The target was a tetratricopeptide repeat-containing protein from Actinomycetes, or possibly one domain of it.

Target sequence: MGRVHEAIALYEQVLVNAERVLGPDHPDALIFRSSLAGAYEAIGRVHEAIALYEQVLVNAERVLGPDHPNTVAARNNLAVAYHGVGRFGEAIALYERAIRDRERIFGAEHPSVLNSRSNLAGA

Starting minibinder, 69 residues: SNSREKQFAKGMLKDIIILLKNYDLDEESFKILEKLKEILSDDFPDFFSEEEKEEFDNSFNEYKEKLKQ

The predicted pose of the binder on its target:
């Protein structure tokens, strides 16, 4: 594993500095926070990862809108994380929302809608 | 688990490149990025392609050249 915890601690410091300069709602700051959440998830700190993914999703929806690719990615990351800890109802709610949004935008027969339904069935 | 560690290491590398290419960093932040480079290179050398390593090194070199100007 090497110095994983040291790397995460240093990366946390970079995130604080970046947010100070960019503002916490800047798209790059949201990307950085998602990366930190993924790092926590990778080392089994899944509840900390979920907290960060929740923050990212809220901010992305507000700043970028619900249909922005980064918001869609954030929602999927959170749903997967919820599924991973057994919070299936919350994961299903996010997948169902993703299906409704894609049906509204693309129509029910679009491949992205069918893919979203496949993710829901796995939940 | 090795796959998830690889993903986070690649994410950090990508984020560091973004910071170096797009922003002027204070001295403290740059020192932190230098330490992260050392850790990623020394502790996770097999996680990165040669192209990724080259891009990473180039981003630091280009930033250092900007500081001389």
């Amino acid at each position: 594993m090497g110095r994983v915890h040291e790397a995460i601690a240093l990366y946390e410091q970079v995130l604080v500095n970046a947010e100070r300069v960019l503002g916490p709602d800047h798209p790059d700051a949201l990307i950085f926070r998602s990366s930190l959440a993924g790092a926590y998830e990778a080392i089994g700190r899944v509840h900390e990862a979920i907290a960060l993914y929740e923050q990212v999703l809220v901010n992305a929806e507000r700043v970028l809108g619900p249909d922005h690719p980064n918001t869609v990615a954030a929602r999927n990351n959170l749903a997967v994380a919820y599924h991973g800890v057994g919070r299936f109802g919350e994961a299903i709610a996010l997948y169902e929302r993703a299906i409704r949004d894609r049906e509204r935008i693309f129509g029910a027969e679009h491949p992205s809608v069918l893919n979203s339904r496949s993710n829901l069935a796995g939940a | 688990s090795n796959s998830r560690e690889k993903q986070f290491a690649k994410g950090m590398l990508k984020d560091i490149i973004i910071l170096l290419k797009n922003y002027d960093l204070d001295e403290e932040s740059f020192k932190i990025l230098e330490k992260l480079k050392e850790i990623l290179s020394d502790d996770f050398p097999d996680f990165f392609s040669e192209e990724e390593k080259e891009e990473f090194d180039n981003s630091f070199n280009e930033y250092k050249e900007k500081l001389k100007q």

The site was mostly helical, a hydrophobic surface including target V4, A7, L10, Y11, V14, F32, A39 and A42, with polar residues such as R3, N17, D28 and S35 around it. The binder laid two helices and their connecting loop across it. None of these binders was made or assayed, so all structures and binding effects are predictions. Each mutant was built on and compared with the parent, the best design up to that point. Mutations always refer to the binder.

## Mutant 1: E5→N and D42→Y

E5, in the first helix, lay against target M1, and D42, in the second, formed a salt bridge with target R3. Replacing both was predicted to be harmless, and the parent stayed. N5 only grazed target V4, as Y42 did target R3, so neither original contact seemed essential.

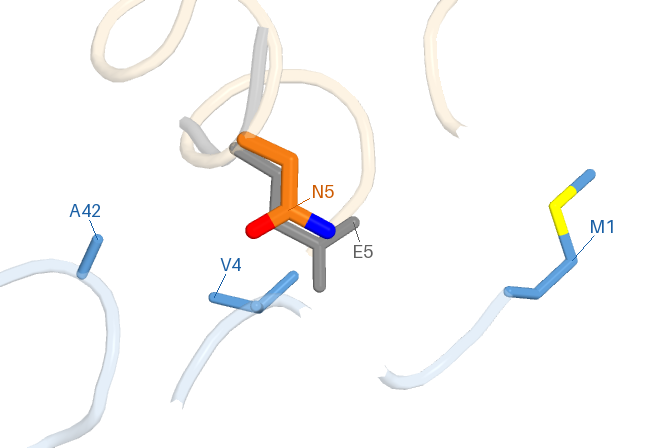
E5→N near target M1, V4 and A42, with the old side chain gray, the new one orange and target residues blue. The close-ups each come from a single predicted structure, whose polar contacts are dashed; a bond that most other predictions lack is treated as absent in the text.

## Mutant 2: E5→Y and D43→N

Here the change at E5, beside target M1, was paired with one at D43, which touched target G2 and held target R3 by a salt bridge and a backbone hydrogen bond. The mutant came out level with the parent and was not kept. Y5 packed against target V4 and A42, while N43 merely rested on target R3, and binder D42 lost its bridge too. Either those polar contacts were worth little or the new packing offset their loss.

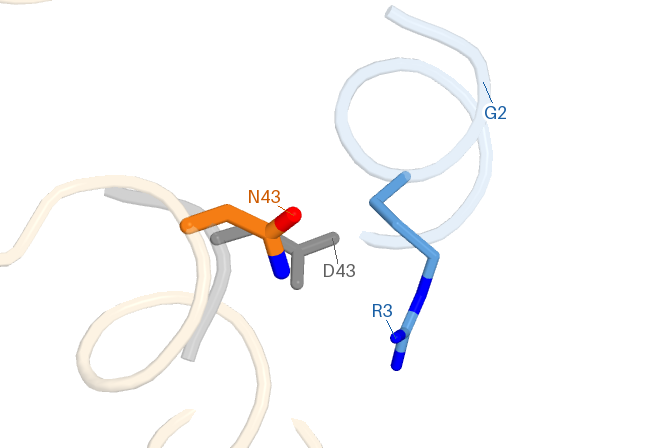
D43→N beside target G2 and R3.

## Mutant 3: F8→H

F8, in the first helix, sat on target V4 and A39. With histidine there, the design came out far behind in the prediction. H8 instead touched target G38 and hydrogen-bonded to its backbone. Binder R4 left target A42 for a salt bridge with target E41, and binder K35 gained one with target E6. These polar gains apparently could not replace a phenyl ring on a nonpolar patch.

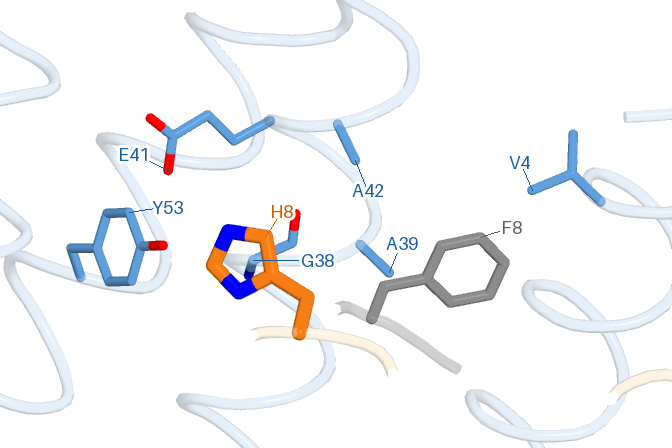
F8→H among target V4, G38, A39, E41 and A42.

## Mutant 4: K35→E

K35, in the second helix, packed on target L10 with its positive charge close to target R3. Reversing the charge made no real difference to the prediction, and the parent stood. E35 kept the packing but lay near target E6, probably trading one repulsion for another. Binder D42 also lost its salt bridge, while binder Y23 added packing on target D28.

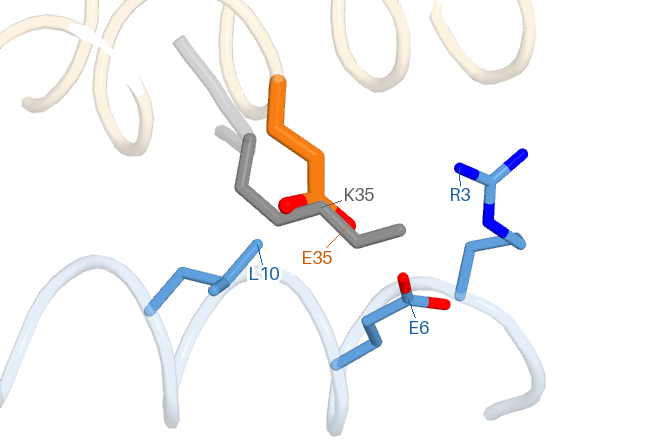
K35→E with target R3, E6 and L10.

## Mutant 5: E28→F

E28, also in the second helix, just brushed target Q13. Phenylalanine was predicted to be harmless but was not adopted. The ring made the same glancing contact, suggesting a position too peripheral for a large hydrophobe to bury anything.

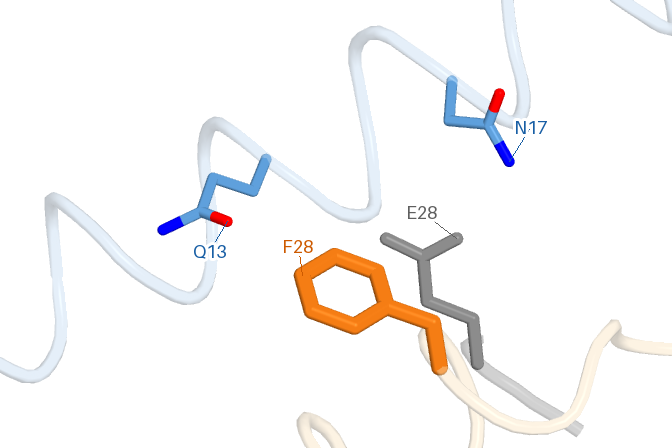
E28→F near target Q13 and N17.

## Mutant 6: D15→Y

D15, in the first helix, hydrogen-bonded to target Y11 and S35 and packed against target Y11 and F32. This mutation was predicted to be harmful. Y15 lay on target I31, F32 and S35 but made no hydrogen bonds to them or to target Y11. The short carboxylate presumably satisfied the target's hydroxyls in a way the long ring could not.

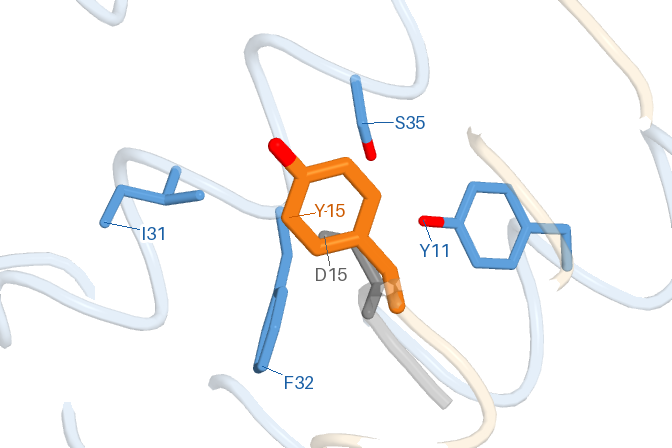
D15→Y with target Y11, I31, F32 and S35.

## Mutant 7: Y23→F and D43→F

Y23, in the connecting loop, packed on target L22 and hydrogen-bonded to target D28, while D43 gripped target R3. The double mutant came out behind in the prediction. F23 kept the packing but had no hydroxyl to donate, F43 only leaned on target R3, and binder D42 lost its bridge. Similar losses at target R3 had been tolerated in mutant 2, which cast suspicion on the missing hydroxyl, though neither mutation was tried alone.

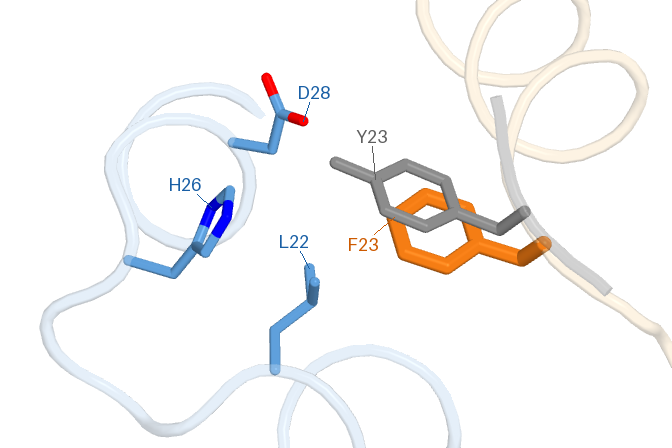
Y23→F beside target L22, H26 and D28.

## Mutant 8: M12→F

M12, a helical turn beyond F8, lay on target A7 and Y11. Phenylalanine was predicted to be helpful, and this mutant became the parent. F12 reached target I8, Y11, S35 and A39, and binder F8 now touched target A42 as well. A flat, rigid ring probably filled the space between the target's helices better than a flexible methionine.

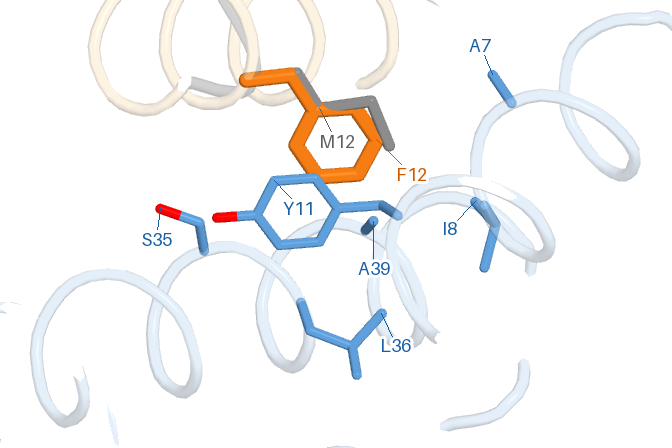
M12→F among target A7, I8, Y11, S35, L36 and A39.

## Mutant 9: F12→W and E38→D

F12 had the contacts just described, whereas E38, in the second helix, scarcely reached target R3. Changing the two together was predicted to be harmful. W12 kept the ring's partners, added target A7 and hydrogen-bonded to the backbone of target S35, and D38 remained marginal. Binder K35 moved away from target R3, and binder L36 came off target L10. The larger indole may have nudged the second helix, but its effect was not isolated.

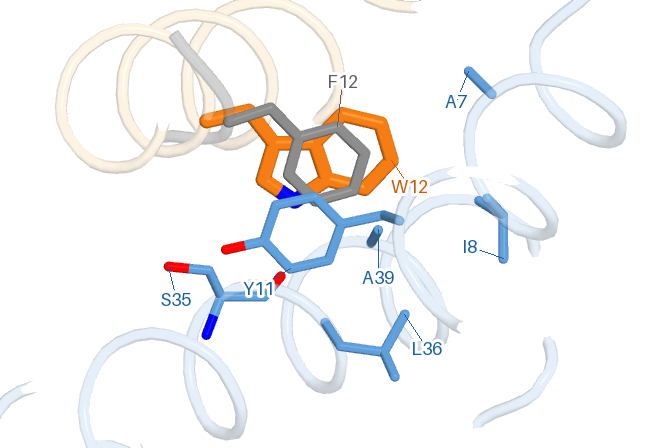
F12→W among target A7, I8, Y11, S35, L36 and A39.

## Mutant 10: F8→L

F8 now covered target V4, A39 and A42. Leucine left the design behind the parent in the prediction. L8 touched target V4, I8 and A39 but missed A42, and binder F12 shifted from target S35 toward A7. Taken with the histidine result, this suggested a need for both the reach and the nonpolar character of phenylalanine.

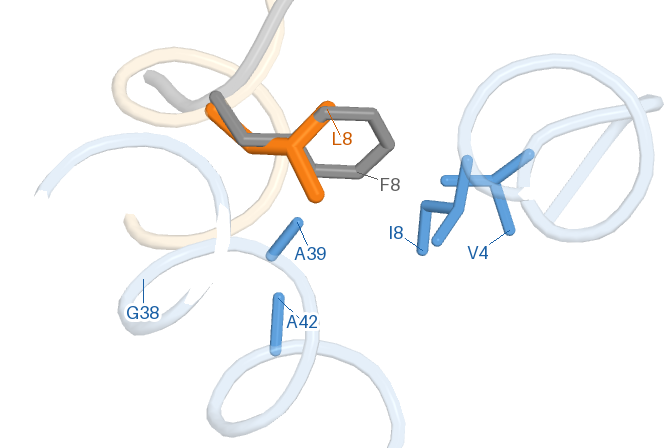
F8→L with target V4, I8, G38, A39 and A42.

## Mutant 11: F8→P and D15→Y

This mutant altered both the ring on target V4, A39 and A42 and the aspartate bonded to target Y11 and S35. It was predicted to be very harmful. P8 lost target V4, and Y15 packed on target Y11 and F32 without hydrogen bonding. Binder R4 also left target A42, and binder F12 again slid from target S35 toward A7. D15→Y had been unfavorable alone, and a helix-distorting proline probably compounded the damage.

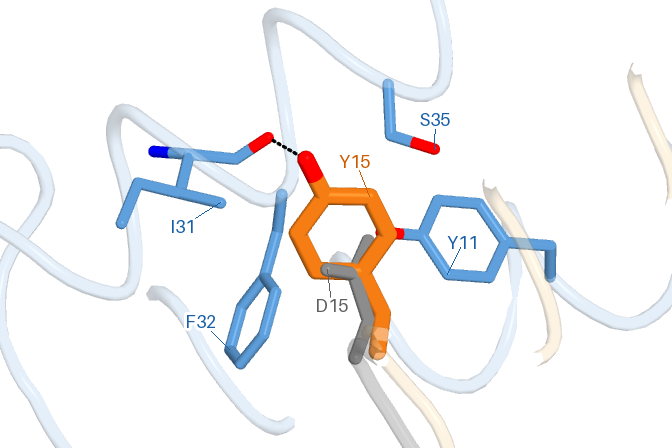
D15→Y near target Y11, I31, F32 and S35.

## Mutant 12: R4→F and Y23→L

R4, early in the first helix, rested on target A42, and Y23 spanned target L22 and D28. The pair came out behind in the prediction. F4 still touched target A42, while L23 packed on target A18 and L22 with no bond to D28. Binder L36 lost target L10. The missing tyrosine hydroxyl was again a plausible cause, again confounded by a second mutation.

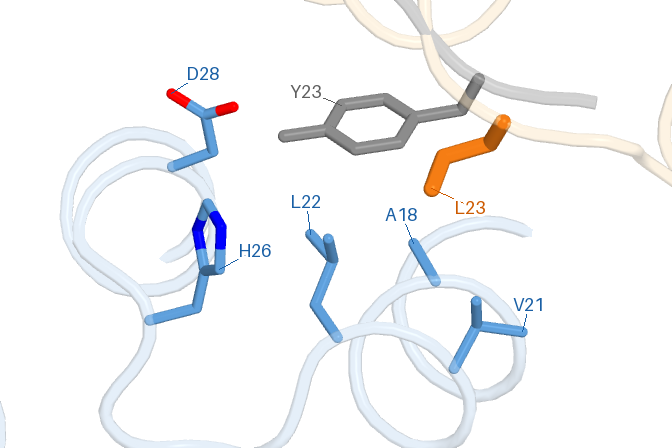
Y23→L with target A18, V21, L22, H26 and D28.

## Mutant 13: G11→N and S29→T

G11, in the first helix, hardly met target S35, and S29, in the second, hydrogen-bonded to target N17. This combination came out ahead in the prediction and became the parent. N11 was still marginal and T29 kept the same bond, so the contacts did not explain the gain. Replacing a helical glycine might have steadied the binder, but neither mutation could be credited separately.

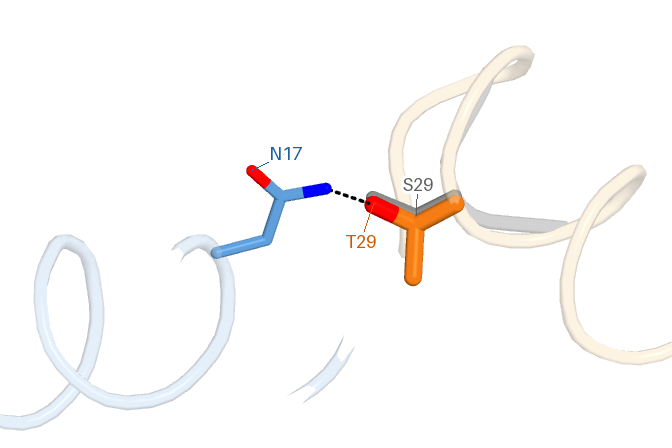
S29→T beside target N17.

## Mutant 14: N11→I and E38→Q

N11 and E38 made only fleeting contact with target S35 and R3, respectively. Their replacement was predicted to be harmful. I11 packed on target S35, and Q38 found no lasting partner. Elsewhere, binder E5 reached target V4 and binder K35 turned from target R3 to bridge with E6, but binder I39 lost target A7 and binder D43 lost target G2. The second helix may have been seated less well, through either mutation.

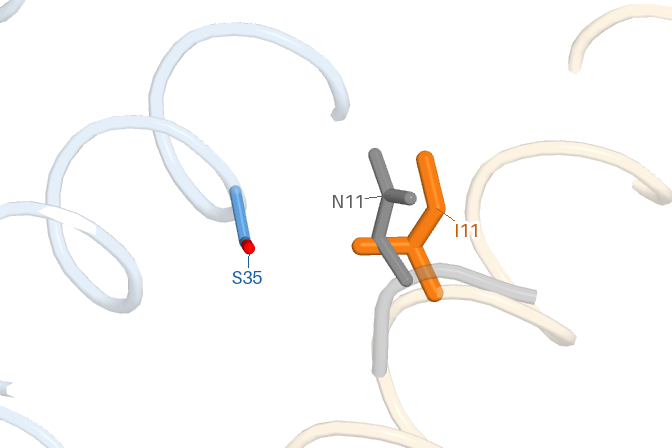
N11→I beside target S35.

## Mutant 15: K14→R

K14, in the first helix, had no stable contact with the target. Arginine came out even with the parent in the prediction and was not carried forward. R14 did hydrogen-bond to target S35, but a bond from a flexible side chain at the rim probably gained little over one to water.

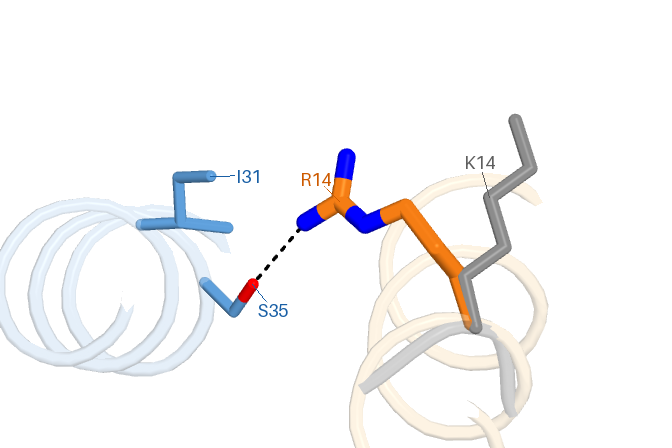
K14→R near target I31 and S35.

## Mutant 16: F12→M

In this parent, F12 lay on target Y11, S35 and A39. Restoring methionine was predicted to be harmful. M12 returned to target A7 and Y11 and gave up S35 and A39, supporting the idea that the ring's wider coverage mattered.

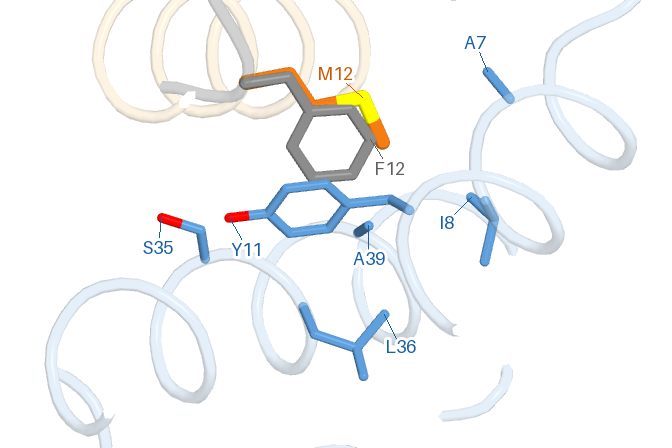
F12→M among target A7, I8, Y11, S35, L36 and A39.

## Mutant 17: F8→L and L36→D

F8 sat on target V4, A39 and A42, and L36, in the second helix, nestled among target A7, L10 and Y11. This mutant fell far behind in the prediction. No reliable bound arrangement emerged, so there were no new contacts to read. F8→L alone had cost less on an earlier parent, suggesting that a charge on this hydrophobic surface added considerably to the harm.

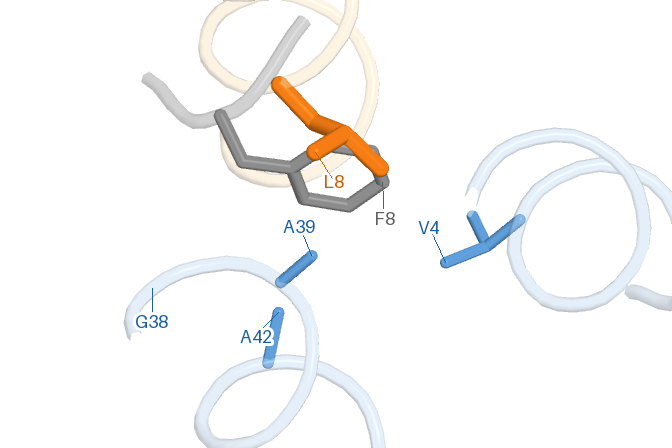
F8→L with target V4, G38, A39 and A42.

## What the target wanted

The best design was mutant 13, carrying G11→N, M12→F and S29→T. It came out ahead of the start in the prediction, with a confidently modelled interface.

Final sequence: SNSREKQFAKNFLKDIIILLKNYDLDEETFKILEKLKEILSDDFPDFFSEEEKEEFDNSFNEYKEKLKQ

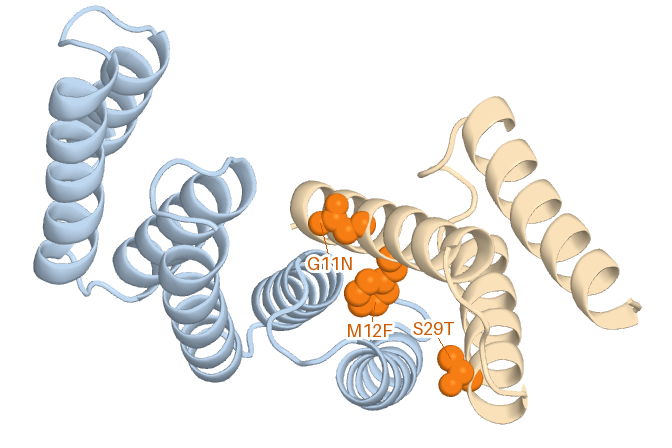
The whole final complex, with the target pale blue, the binder pale orange and side chains differing from the start as orange spheres.

The predictions favored phenylalanines at binder positions 8 and 12, covering target V4, Y11, A39 and A42, and an aspartate at 15 to pair with the hydroxyls of target Y11 and S35. Less certainly, they favored leucine at 36, a tyrosine at 23 bonded to target D28, and N11 together with T29, whose hydroxyl met target N17. Binder I18, L19, I32, L33, I39 and F44 completed the hydrophobic face, and binder D26 bridged to target R20, though none of these was varied.

Binder positions 5, 14, 28, 35 and 42 tolerated the substitutions tried, and extra polar contacts at the rim brought no clear predicted gain. The changes to avoid were smaller or more polar side chains at 8, methionine at 12, tyrosine at 15 and, probably, a charge at 36 or the loss of the hydroxyl at 23.